# Binder substitutions along the β-strands of an archaeal NAC domain

A site made largely of β-strands poses two chemical problems at once. Backbone groups that give up water need new hydrogen-bond partners, and the side chains around them must fit together without pulling those partners out of line. The target here is the NAC-A/B domain of the nascent polypeptide-associated complex protein from Methanococcus aeolicus, and the binder is a 77-residue miniprotein.

Target sequence: PKMMRQMQKMMSDMGMDSKDIKVLKITMELEDKIMVFEKPKVQVMDVMGNKTYTITGRAKNIKKDDIK

Starting binder sequence: PPRIRLTLTIRDKEGEERRFRLDASSAESRRALRRLGRVASLDEPPFVHLVIFSAGGRVRVAIEDFPDEDADLRSLQ

Folding the sequences together gives this model.
């Protein structure tokens, strides 16, 4: 089942809608590697200060030593 | 300590790049991002759905498996 999507719909029914934001990339830096989403679709929902970012896209690995 | 730093780089309407940092340290988040790293190593990485939760100063990352479209991809084979 798609429990996450059902929860989002229930919150939308309560007037807690998500917003699309324009994101060029998302960089996820781990201690020994970096992953990047190129041109992902990103939605953000804020519920009483709790933010949920839903990211849809493709990730790529890159080498950390090319980043300062 | 091992941390997961997520930086969202957005381009606002004026064309300026902005960076938003989220720090996660949970074992669940590390497992999720390790799985993502394996997927990202493919020649043609698949479309994935990632969710980042930020609540009370805690950040947690989860990867949903592919949506119902995985079944569609199999049938297109």
């Amino acid at each position: 089942p798609k429990m996450m999507r059902q929860m989002q719909k229930m919150m939308s029914d309560m007037g807690m809608d998500s917003k699309d934001i324009k994101v060029l990339k998302i960089t996820m830096e781990l201690e020994d590697k970096i992953m990047v989403f190129e041109k992902p679709k990103v939605q953000v929902m804020d519920v009483m200060g709790n933010k949920t970012y839903t990211i849809t896209g493709r990730a790529k690995n890159i080498k950390k030593d090319d980043i300062k | 300590p091992p941390r997961i730093r997520l930086t969202l780089t957005i381009r606002d309407k004026e064309g300026e790049e902005r960076r938003f940092r989220l720090d996660a340290s949970s074992a669940e988040s590390r497992r999720a991002l390790r799985r993502l790293g394996r997927v990202a190593s493919l020649d043609e990485p698949p479309f994935v759905h990632l969710v980042i939760f930020s609540a009370g100063g805690r950040v947690r990352v989860a990867i949903e498996d592919f949506p119902d479209e995985d079944a569609d991809l199999r049938s297109l084979q």

All structures and binding effects described here are computed, not measured. Each mutant is built on and compared with the baseline, the best design up to that point. Target residues are labelled as such, and all others belong to the binder.

## Strand 3 and strand 1

F47R replaces a strand 3 ring that rests against target T56, G57 and R58. The predicted affinity shows no departure from the baseline, which is retained. Arginine keeps only the contact with target R58, while R5 gains a salt bridge to target E29 that may offset the loss.

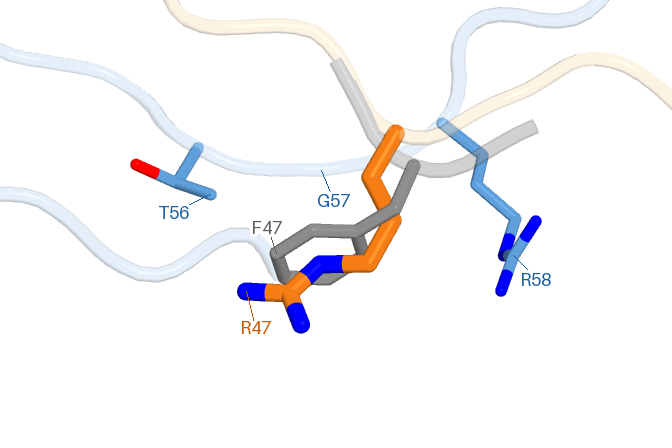
F47R beside target T56, G57 and R58, with the old side chain gray, the new one orange and target residues blue. Only one of the repeated predictions is pictured each time, with dashes for its possible hydrogen bonds; a bond that most other predictions lack is treated as absent in the text.

G37A/V48L/A55E alters G37, whose backbone hydrogen-bonds to target N61; V48, which meets target F37 and pairs with target G57; and A55, which touches target N50. In silico, this mutant should lower affinity, and it is set aside. No reliable binding geometry emerges, so the cause cannot be traced.

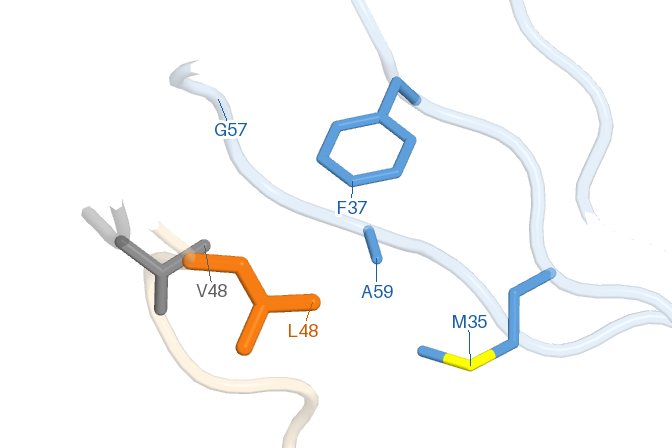
V48L with target M35, F37, G57 and A59.

E17I/F47T/I52Y changes a loop residue with no lasting contact, the ring over target T56 to R58, and I52, which pairs with target Y53 and leans on target I55. Carrying these substitutions, the modelled complex appears far less stable than the baseline. The binder cannot be placed with confidence. Crowding by tyrosine is plausible, but its effect is not isolated.

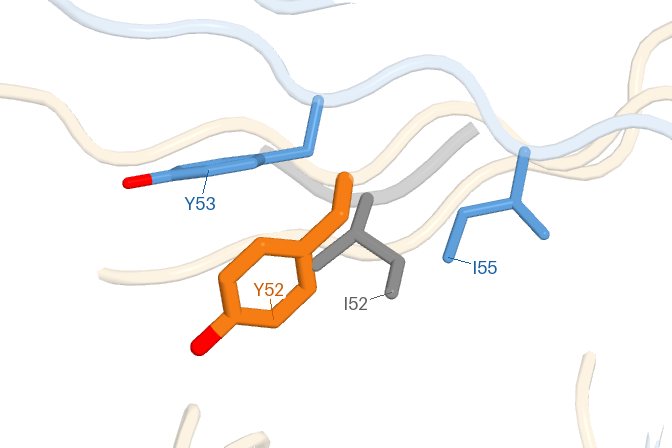
I52Y with target Y53 and I55.

R11I replaces a strand 1 arginine lying against target L24. Should it be adopted, the target is expected to be held equally tightly, so R11 stays. I11 forms backbone hydrogen bonds with target L24 and K25, a kind of pairing that needs no particular side chain.

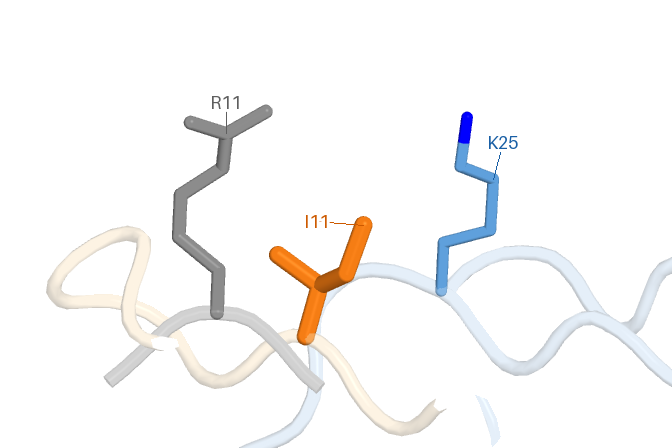
R11I beside target K25, with the old binder overlaid on the new pose.

R3P/K13E/F53I affects two loop residues, R3 grazing target E31 and K13 without a steady partner, along with F53 on target T52. The prediction is that this mutant binds more strongly, and it becomes the baseline. I53 still touches target T52, and neither loop residue makes a lasting contact, so the contacts do not explain the gain. Isoleucine's preference for strands may contribute.

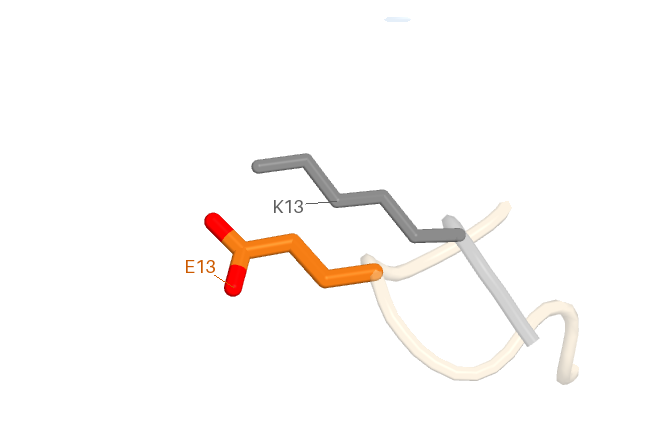
K13E, with no target residue near enough to be drawn.

## Helix 1 and the surface around target M28

R30E/P46A/L50I changes a noncontacting helix residue, a loop proline that brushes target G57 and R58, and L50, which sits against target M28, F37 and I55. The computed affinity shows a probable decline from the baseline. A46 gains a backbone bond to target A59. I50 keeps its backbone bond to target I55 but loses the packing there, and L36 leaves target F37, suggesting a less favorable nonpolar fit.

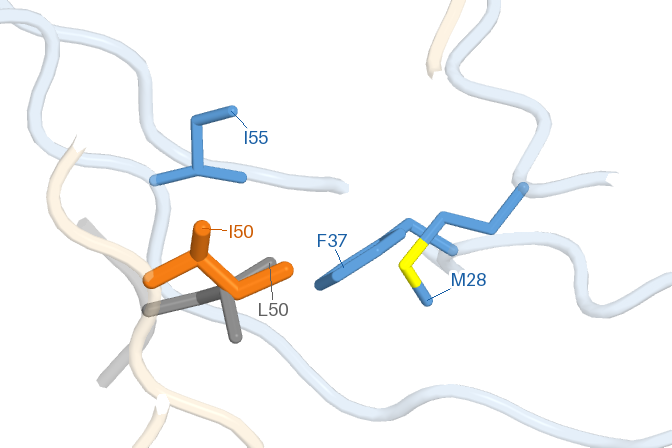
L50I with target M28, F37 and I55.

I4V/A40L/I52V involves I4, loosely near target L30; A40 in helix 1, against target A59 and K60; and I52, paired with target Y53. In silico, the combination should lower affinity sharply. No dependable pose is obtained. Leucine may crowd the helix contact, or valine may underfill position 52, but the effects cannot be separated.

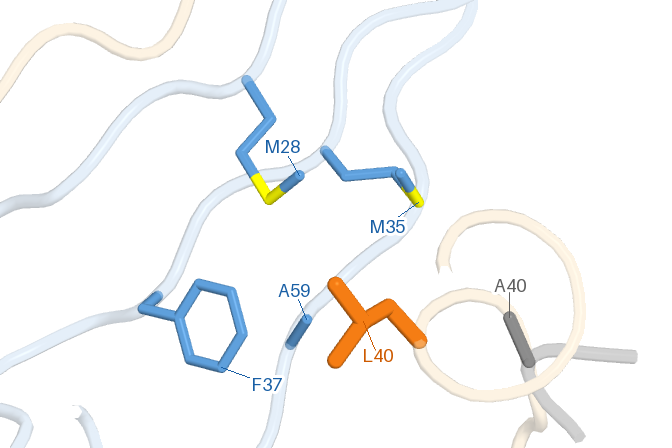
A40L with target M28, M35, F37 and A59, the old binder overlaid on the new pose.

L8I/D12A/L36I changes L8, on target I26; D12, a strand 1 residue with no regular partner; and L36 in helix 1, on target M28, M35 and F37. With these substitutions, the modelled complex appears far more stable, and all three enter the baseline. I8 and I36 converge on target M28, I36 also reaches target L30, and A12 skims target K22 to L24. V39 now engages target M35 and N61, while A40 moves to target K33. Better seating of the helix and removal of a charge near nonpolar residues are both possible causes, and no single substitution can take the credit.

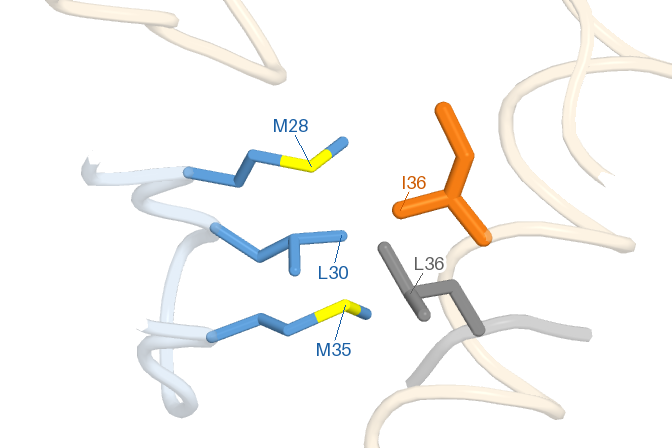
L36I with target M28, L30 and M35, the old binder overlaid on the new pose.

I4R replaces a loop residue that now lacks a steady contact. With it, the target is predicted to be held equally tightly, and the baseline stands. R4 and R5 gain backbone-mediated hydrogen bonds to target E31, perhaps balanced by packing lost at target K33 and M35.

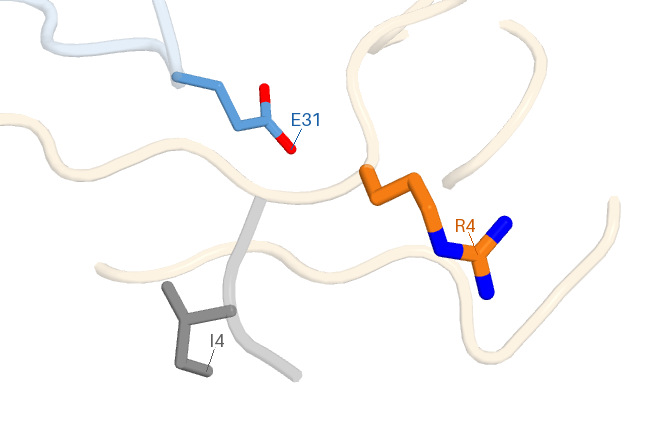
I4R beside target E31, with the old binder overlaid on the new pose.

## Strand 3 and helix 2

V48T/I52L/E64Q changes V48, on target F37 and paired with target G57; I52, on target Y53 and I55; and the noncontacting E64 in strand 4. In the model, this mutant seems to bind less strongly than the baseline. T48 and L52 lose their backbone bonds and instead touch target T56 and T52, respectively, while Q64 meets target M4. Disturbed strand pairing is the likely cost.

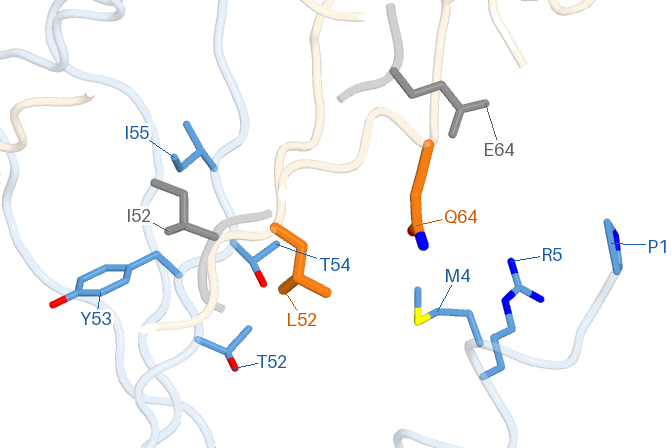
I52L and E64Q with target P1, M4, R5 and T52 to I55.

F47R recurs on the present baseline, where the ring covers target T56 and G57. The predicted affinity shows a slight decline. Arginine only brushes target T56 to R58, and V39 loses its bond to target N61. Together with the earlier neutral result, this suggests at most a modest advantage for the ring.

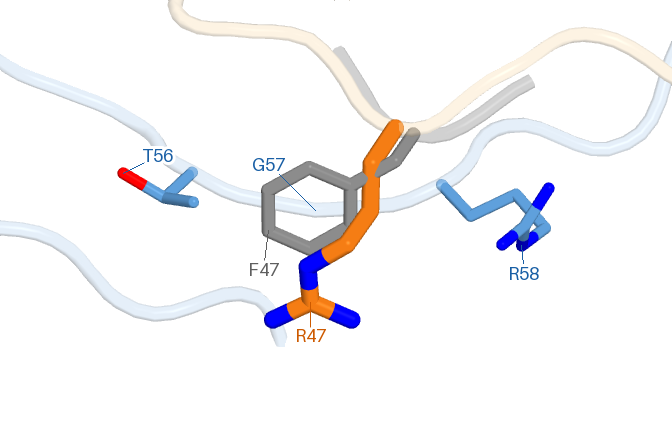
F47R with target T56, G57 and R58.

L50V shortens the side chain touching target M28 and I55. In silico, it should not alter affinity, and L50 is kept. Valine preserves both contacts and the backbone bond to target I55, so a smaller nonpolar residue apparently suffices.

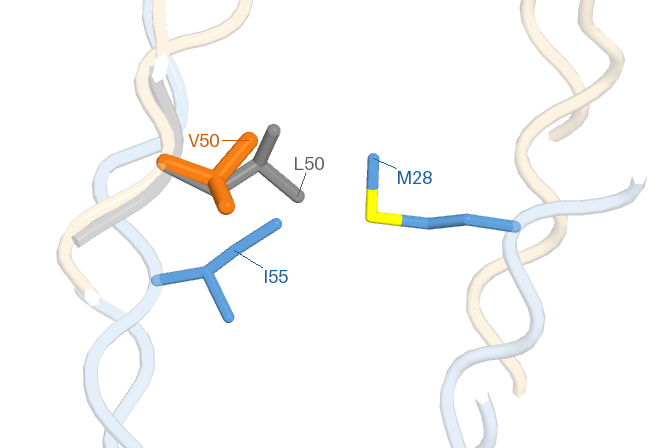
L50V with target M28 and I55.

R18E/L50N/S54Q alters that same leucine, along with R18 in strand 2, near the like charge of target K51, and S54, paired with that lysine's backbone. Carrying these substitutions, the computed complex appears less stable than the baseline. N50 and Q54 lose their backbone bonds, and E18 merely grazes target Y53. A polar amide probably suits the pocket at target M28 and I55 poorly, although the other substitutions may share responsibility.

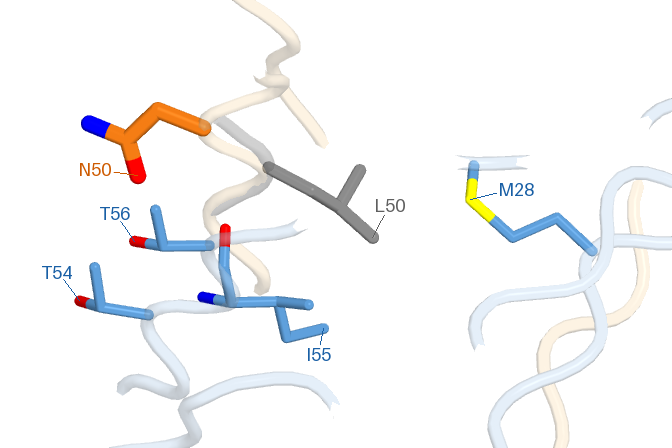
L50N with target M28, T54, I55 and T56.

D72Y replaces a helix 2 aspartate that has no sustained contact. With this substitution, the target is expected to be held more tightly, and Y72 joins the baseline. The tyrosine settles against target T56 with no other contacts changing, so the added packing probably accounts for the gain.

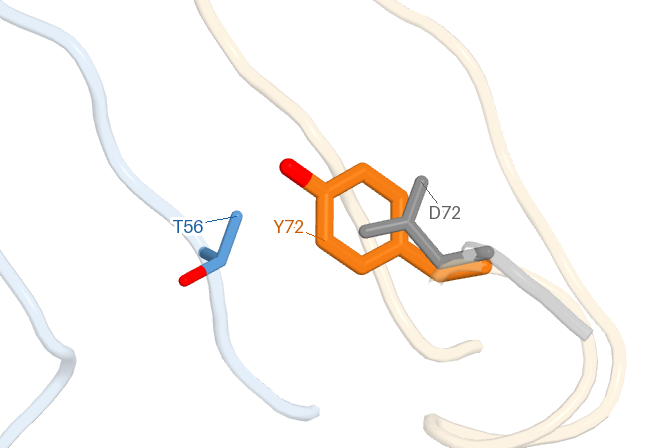
D72Y beside target T56.

## Strands 1 and 3 and the adjoining loops

I10Y/I53Y/Y72Q changes I10, nestled among target V23, I26 and Y53; I53, lightly touching target K51 and T52; and Y72, on target T56. This mutant is predicted to bind far less strongly than the baseline. Y10 shifts to target I21 and V23, binder Y53 meets target N50, and Q72 scarcely reaches target T56. T7 and I8 also lose contacts, suggesting that the larger residue at position 10 displaces strand 1, compounding the loss of the ring at 72.

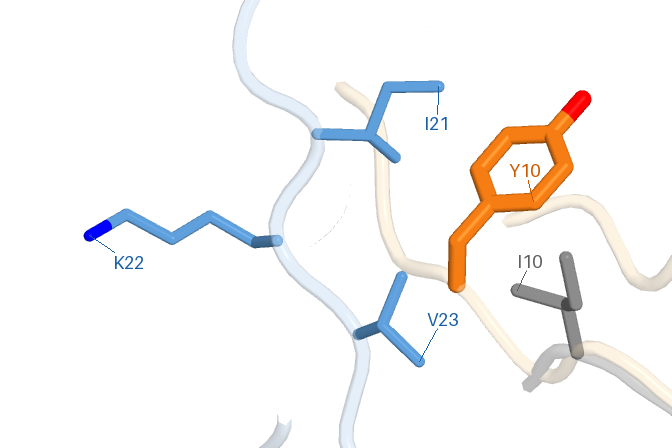
I10Y with target I21, K22 and V23, the old binder overlaid on the new pose.

R11A/A40N/P46I involves R11, now paired with target L24 and K25; A40, contacting target K33 and N61; and P46, bonded to and resting on target A59. The computed affinity shows no departure from the baseline, which is retained. A11 and I46 keep their backbone bonds, consistent with little reliance on those side chains. N40 only skims target N61, but new bonds from I36 and G37 to target K33 may compensate.

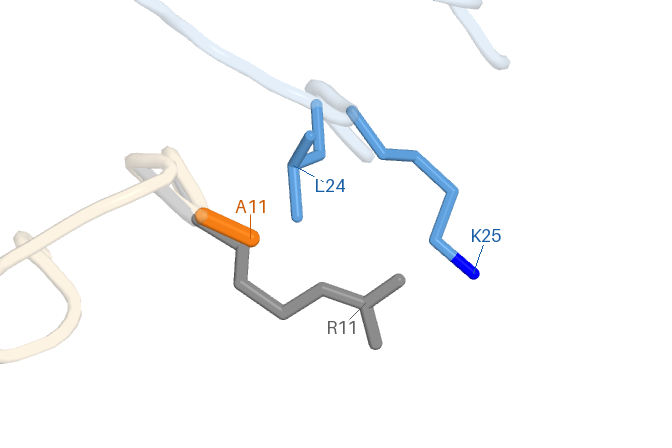
R11A with target L24 and K25.

I10M/P46E/A55S changes I10, on target V23, I26 and Y53; P46, on target A59; and A55, on target N50. In silico, it should leave affinity unchanged, and it is not carried forward. M10 keeps its partners and adds target V42 and I55, E46 trades its backbone bond for a salt bridge to target R58, and S55 hydrogen-bonds to target N50. Flexible methionine seems to fit, though the new contacts bring no net benefit.

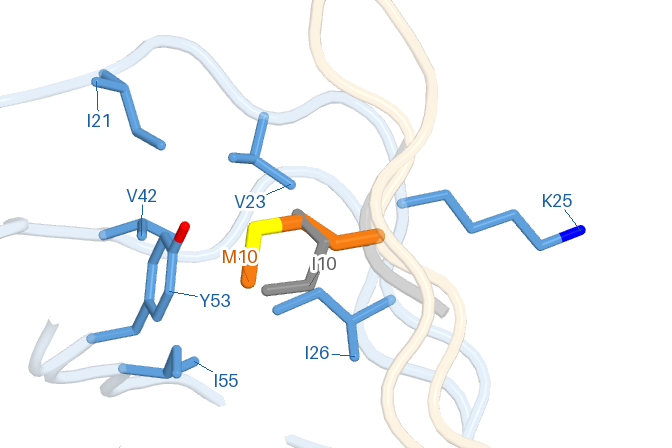
I10M with target I21, V23, K25, I26, V42, Y53 and I55.

P46A/V48A/H49V alters residues lying against target A59, F37 and T56, respectively. The modelled complex appears as stable as the baseline, which stays in place. A46 and A48 preserve their backbone bonds, A48 still touches target F37, and V49 adds target M3, M4 and M7. The intact pairing and extra packing may make up for the smaller residue at 48.

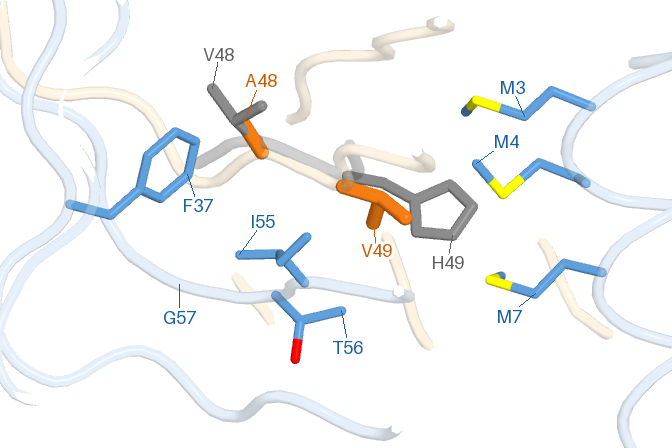
V48A and H49V with target M3, M4, M7, F37 and I55 to G57.

L6Y/I10E/D68E changes L6, against target M28 and L30; I10, among target V23, I26 and Y53; and D68, a loop residue just reaching target R58. Should it be adopted, the target is predicted to be held far more weakly. The model yields no trustworthy pose. Burying a carboxylate at position 10 is a likely penalty, and tyrosine may also crowd position 6.

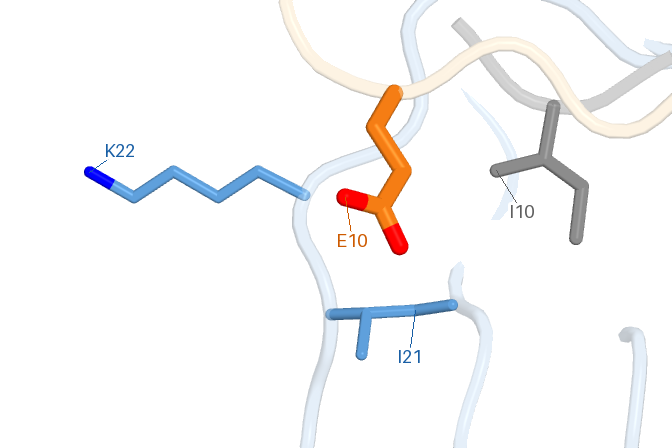
I10E with target I21 and K22, the old binder overlaid on the new pose.

## The interface as a whole

The best design in the series carries R3P/L8I/D12A/K13E/L36I/F53I/D72Y. Its interface is modelled with confidence, and its predicted binding is far stronger than that of the starting design.

Final binder sequence: PPPIRLTITIRAEEGEERRFRLDASSAESRRALRRIGRVASLDEPPFVHLVIISAGGRVRVAIEDFPDEDAYLRSLQ

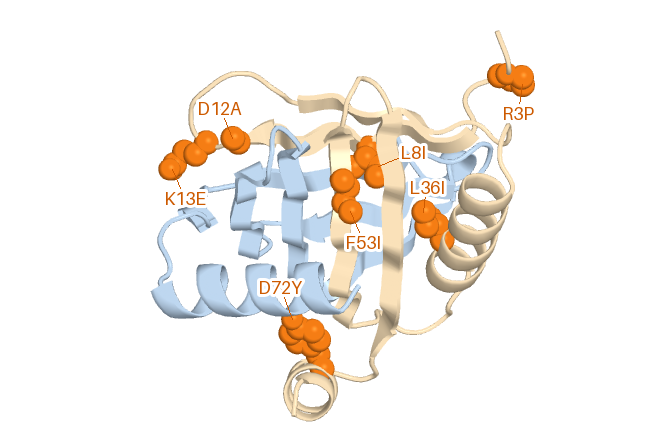
The final complex, with the target pale blue, the binder pale orange and side chains that differ from the start as orange spheres.

The predictions favor a binder that pairs with two target strands. T7, T9, R11 and E13 make backbone bonds along target K22 to E29, while P46, V48, L50, I52 and S54 do so along target K51 to A59. Between them, aliphatic side chains cover a nonpolar surface: L6, I8 and I36 around target M28, I10 at target V23, I26 and Y53, and V48, L50 and I52 across target F37 and I55. Helix 1 adds hydrogen bonds to target K33 and N61.

Isoleucine at 8 and 36 with alanine at 12 is favored as a group, as is P3 with E13 and I53. Tyrosine at 72 has support on its own, and phenylalanine at 47 has at most a slight edge over arginine. Position 10 accommodates isoleucine or methionine, position 50 leucine or valine, and position 48 valine or, alongside A46 and V49, alanine. Positions 11 and 46 accept varied side chains.

The predictions discourage charged or bulky aromatic residues at 10, polar residues at 48 and 50, and replacement of I52, although each warning rests on combined substitutions. Above all, they favor side chains that fill the nonpolar surface while leaving both strand pairings intact.